# A minibinder against bacterial S-adenosylmethionine decarboxylase proenzyme

The target was bacterial S-adenosylmethionine decarboxylase proenzyme.

Target sequence: MSNGRHLILDLYECDQAILDNYEELERLLEVALNMAGANILRIFGEKFQPQGVTLLALLAESHASIHSWPELGYAAIDLYTCGDTTNTHKAAEFLKTKLKSKRSEEKELVRSTTPQ

Starting binder sequence: MEEIRERLAELLERYRENVVGARLLIVEHDGNTYAFVVVLLRGNGRIESFSHLARLDEDSAEEFLETVEWEIRRTLRRLRQ

All structures and changes in binding were predicted by computation, and none was confirmed by measurement.

## Contacts with the target's sheet

Applied together to the starting binder, R23I and F36W were predicted to be highly detrimental to binding. On the binder's first strand, Arg23 had rested against the target's Phe48 and Trp69 and hydrogen-bonded to Thr54 and the backbone of Val53 and Ser68. On its second strand, Phe36 had covered the target's Leu56, Ser65 and His67. The variant could not be placed reliably. Isoleucine lacks arginine's reach and side-chain hydrogen bonds, and tryptophan may have been too bulky, but the effects could not be separated.

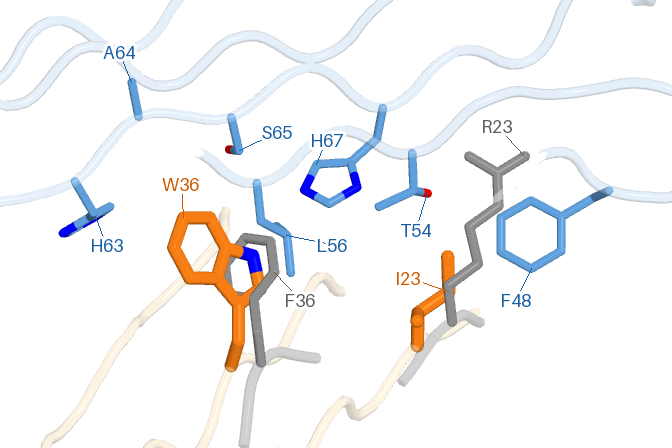
R23I and F36W near the target's Phe48, Thr54, Leu56 and His67, with old side chains gray, new ones orange and target residues blue. Throughout, dashed lines are the polar contacts of just the one model drawn; the text follows the consensus of the predictions, so the two can differ.

Against the target, the S51N variant performed on par with the incumbent, still the starting design, in the prediction. Ser51, on the binder's third strand, had hydrogen-bonded to the target's Asp78. Asparagine kept that bond and reached Ser65 too, suggesting that either small polar residue suited the site. Serine was retained.

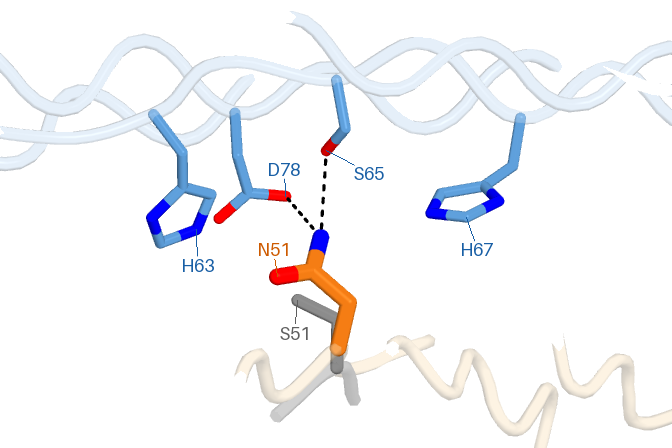
S51N beside the target's His63, Ser65, His67 and Asp78.

## The binder's first strand

According to the prediction, the V27I variant bound about as well as the incumbent. Valine had touched the target's Phe44. The longer isoleucine also reached Leu56, and the binder's His29 gained contact with Phe44, but the extra packing brought no clear advantage, and Val27 stayed.

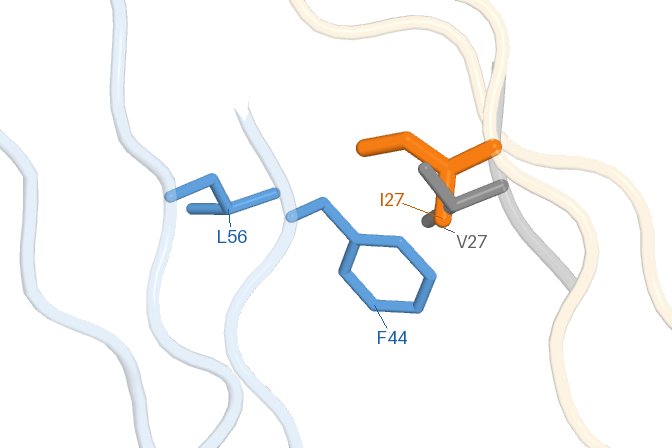
V27I beside the target's Phe44 and Leu56.

After E28D, the modelled interface was plausibly as stable as before. The binder's Glu28 had only grazed the target's Arg42 and Phe44, and aspartate grazed Phe44 alone. Shortening so peripheral a side chain apparently mattered little, and the change was not adopted.

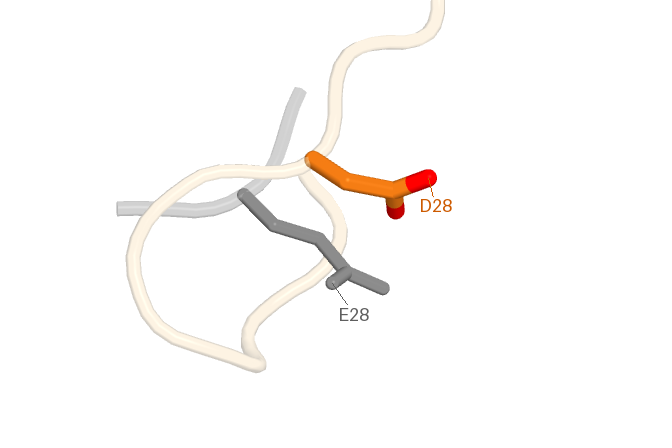
E28D, with no target residue close enough to be drawn.

Introducing L25F left the binder's predicted affinity about the same. Leucine had lain against the target's Glu46 and Thr54, whereas phenylalanine spread across Phe44, Gly45, Glu46 and Leu56. The surface seemed to accommodate a ring without rewarding it, and Leu25 remained.

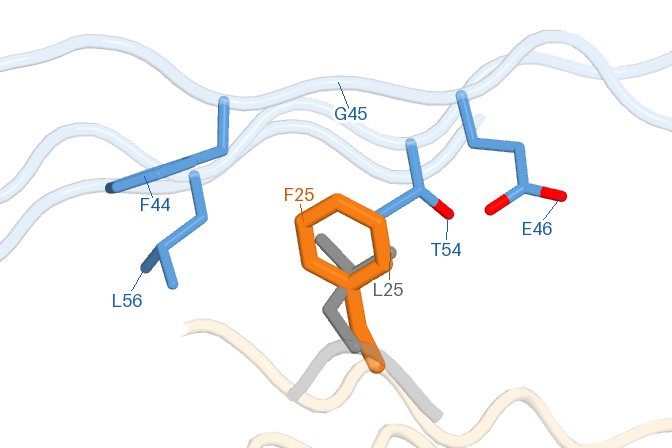
L25F among the target's Phe44, Gly45, Glu46, Thr54 and Leu56.

Carrying L24F, the binder was predicted to be much like the incumbent. Leu24 had brushed the target's Glu46, and phenylalanine made no lasting contact. Elsewhere, the binder's Ile47 gained a backbone hydrogen bond to the target's Tyr12, and its Glu48 a salt bridge to the target's Lys107, without evident benefit. The substitution was set aside.

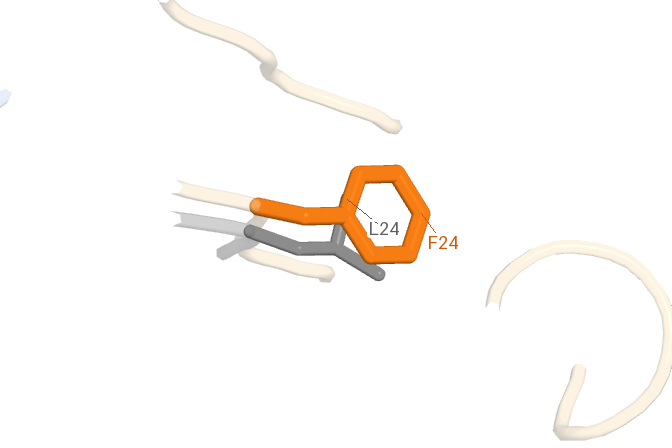
L24F, with no target residue near enough to appear.

Applied as a pair, R23V and S49V were predicted to be detrimental to binding. Valine could reproduce neither Arg23's polar network nor the side-chain hydrogen bond from Ser49, on the binder's third strand, to the target's Tyr74. No trustworthy binding arrangement emerged, and the pair was dropped. Both variants lacking Arg23 had fared poorly, which hinted at its importance, although each carried a second substitution.

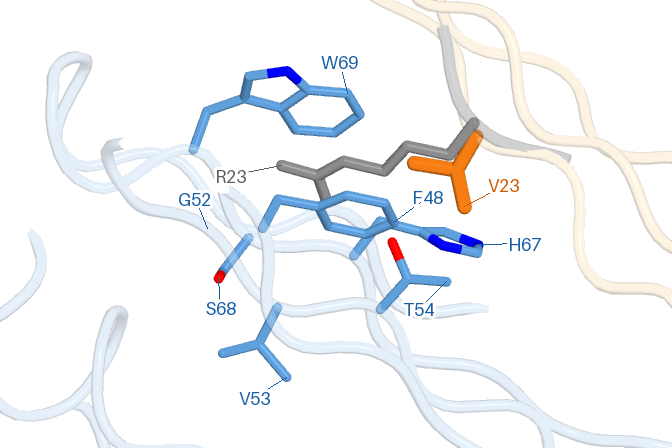
R23V near the target's Phe48, Val53, Thr54, Ser68 and Trp69.

Against the target, the H29F variant was predicted to outperform the incumbent. Histidine had touched only the target's Leu58, while phenylalanine also lay against Leu41, Arg42 and Phe44. A nonpolar ring probably suited this largely hydrophobic patch better than a polar imidazole. The variant became the incumbent.

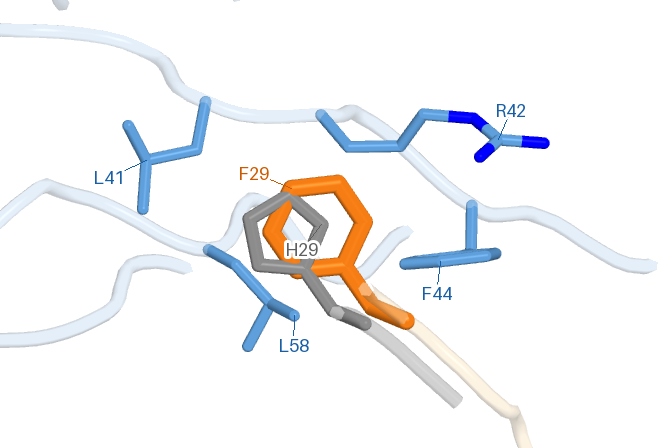
H29F among the target's Leu41, Arg42, Phe44 and Leu58.

## Around the target's Trp69 and Tyr74

According to the prediction, the V38G variant bound better than the incumbent. Val38, on the binder's second strand, had sat against the target's His67 and Trp69, whereas glycine scarcely reached His67. The binder's Leu25 gained contact with the target's Gly45, but its Arg23 lost contact with Gly52 and hydrogen bonds to Val53 and Thr54. These contacts did not explain the improvement, although removing a side chain may have let the sheets settle differently. Gly38 was carried forward.

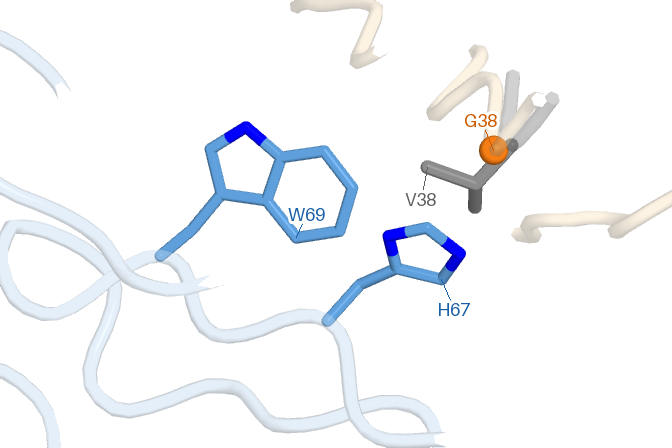
V38G beside the target's His67 and Trp69.

With S49A, the modelled interface was plausibly more stable. Serine had both touched and hydrogen-bonded to the target's Tyr74. Alanine lay against Trp69 as well as Tyr74 and bonded to the latter through its backbone, so a small nonpolar residue apparently fitted these rings better. The binder's Ile47 gained a backbone bond to the target's Tyr12, while its Leu25 left Gly45. Its Glu48 formed a salt bridge with the target's Lys107 but also approached the similarly charged Asp10. Ala49 joined the incumbent.

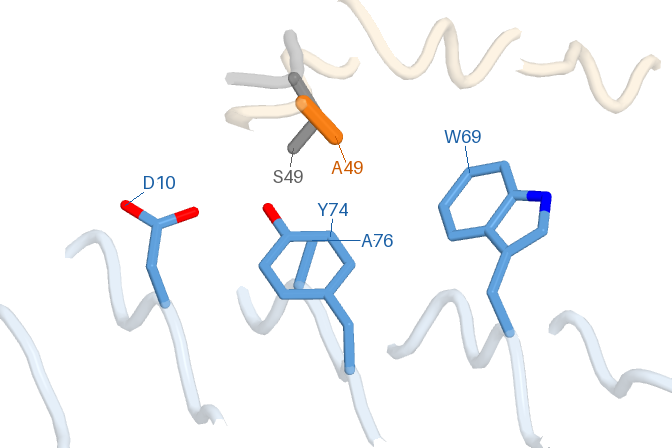
S49A near the target's Asp10, Trp69, Tyr74 and Ala76.

Introducing L40V sharply lowered the predicted affinity. Leu40, on the binder's second strand, had spanned the target's Trp69 and Tyr74, but valine reached only Trp69. Other losses included the binder's Leu25 contact with the target's Glu46 and its Ile47 bond to Tyr12. Leucine's length probably helped to seat the interface, and it was retained.

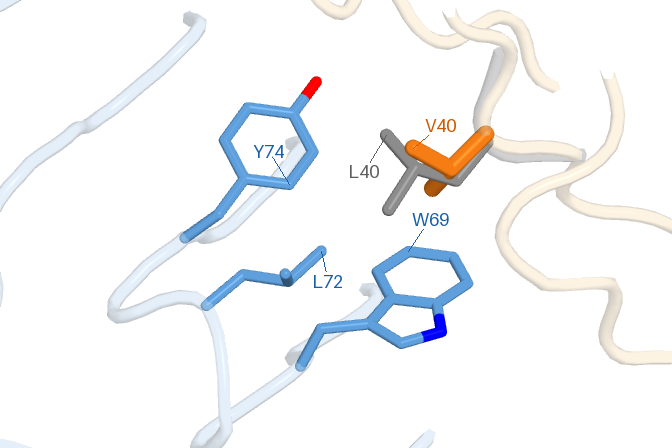
L40V beside the target's Trp69, Leu72 and Tyr74.

Carrying L40Y, the binder was predicted to be far weaker than the incumbent, and the variant was discarded. Leucine's contacts with the target's Trp69 and Tyr74 gave way to an uncertain placement of the whole binder. Together with the valine result, this suggested a closely fitted site, unsuited to either a shorter chain or a large, rigid ring.

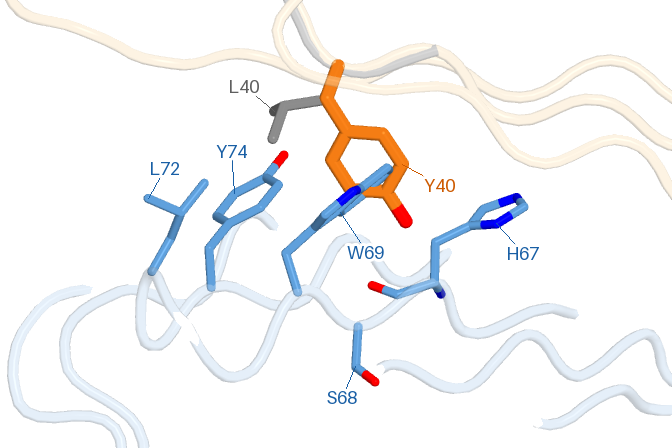
L40Y laid onto the earlier design's pose, near the target's His67, Ser68, Trp69, Leu72 and Tyr74.

## Across the binder's sheet

Applied together, F36L and E48K were predicted to be highly beneficial for binding. The binder's Leu36 kept phenylalanine's contacts with the target's Leu56, Ser65 and His67, giving up Thr54. On the third strand, Lys48 traded glutamate's bridge to the target's Lys107 for salt bridges to Asp10 and Glu105, turning a likely repulsion from Asp10 into an attraction. The binder's Leu25 also shifted from the target's Glu46 to Phe44 and Gly45, and its Ser51 bonded to Ser65. Better charge pairing and a less bulky fit were both plausible causes, but neither was isolated. Both substitutions entered the incumbent.

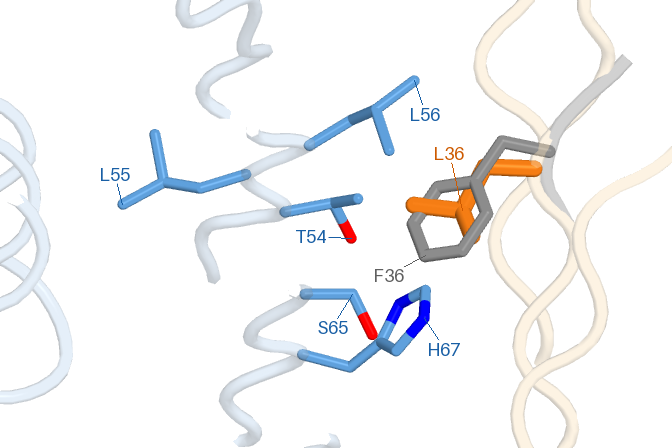
F36L among the target's Thr54, Leu55, Leu56, Ser65 and His67.

Against the target, the variant combining L40P and L53G performed far worse than the incumbent in the prediction. Pro40 kept contact with the target's Trp69 but lost Tyr74, and proline generally disrupts strand hydrogen bonding. On the binder's third strand, Gly53 lost leucine's contacts with the target's Leu56 and His63. Either change could have been responsible, and neither was kept.

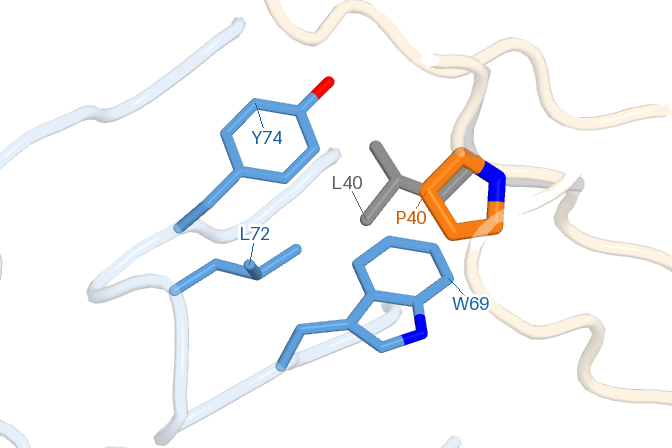
L40P near the target's Trp69, Leu72 and Tyr74.

According to the prediction, the E28H variant bound much as the incumbent did. Like glutamate, histidine merely skimmed the target's Phe44, again suggesting that this binder position contributed little. Glu28 stayed.

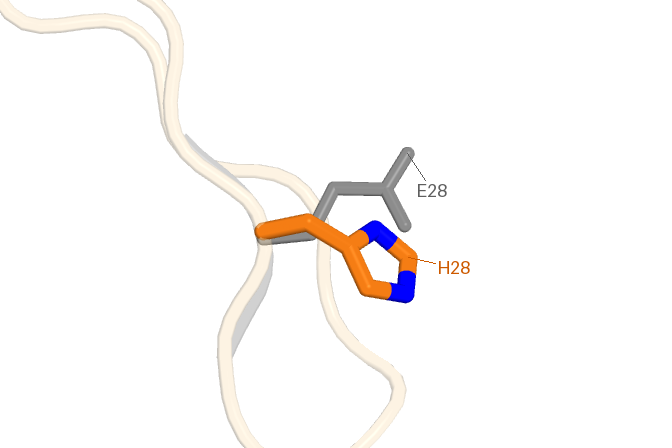
E28H, with no target residue within drawing distance.

After L25I, the modelled interface was plausibly about as stable as before. Leucine had contacted the target's Phe44, Gly45 and Thr54, while isoleucine contacted Glu46 and Thr54. As with phenylalanine, a different hydrophobic shape redistributed the contacts without clear gain, and Leu25 was kept.

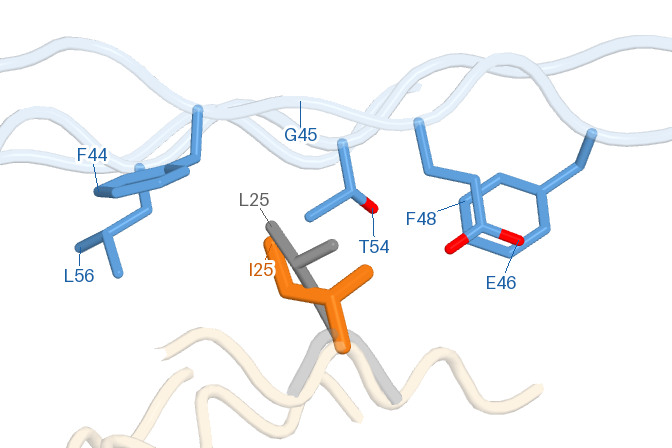
L25I near the target's Phe44, Gly45, Glu46, Phe48, Thr54 and Leu56.

## What the predictions favored

The best design carried H29F, F36L, V38G, E48K and S49A. It had a confidently modelled interface and was predicted to bind far better than the starting design.

Final binder sequence: MEEIRERLAELLERYRENVVGARLLIVEFDGNTYALVGVLLRGNGRIKAFSHLARLDEDSAEEFLETVEWEIRRTLRRLRQ

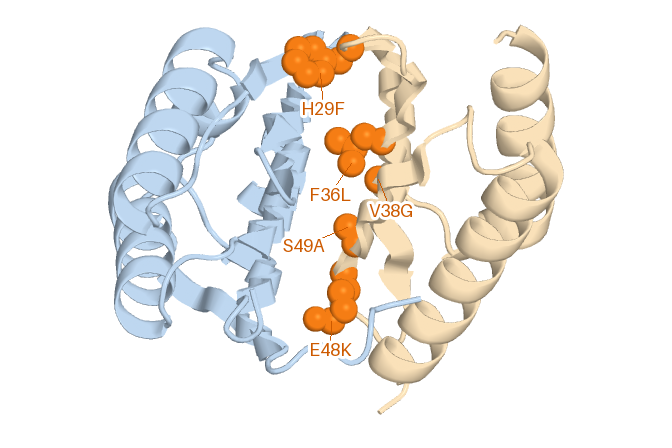
The whole final complex, with the target pale blue, the binder pale orange and side chains differing from the start as orange spheres.

The predictions favored a binder sheet with closely fitted nonpolar side chains. Phenylalanine at binder position 29 suited the target's Leu41, Phe44 and Leu58, while leucine at 40 and alanine at 49 suited Trp69 and Tyr74, with glycine preferred to valine at 38. Leucines at 36 and 53 flanked the target's Leu56, although their individual contributions were unresolved.

The favored polar residues, also changed only in combination, were the binder's Arg23, bonded to the target's Ser68 backbone, and its Lys48, paired with Asp10 and Glu105. There was more latitude at binder positions 24, 25 and 27 for hydrophobic residues, at 51 for a small polar one, and at the peripheral position 28. The predictions argued most directly against shortening or enlarging Leu40. More tentatively, they disfavored replacing Arg23 with a branched hydrophobic residue, putting tryptophan at 36, removing the side chain at 53, or placing a negative charge beside the target's Asp10.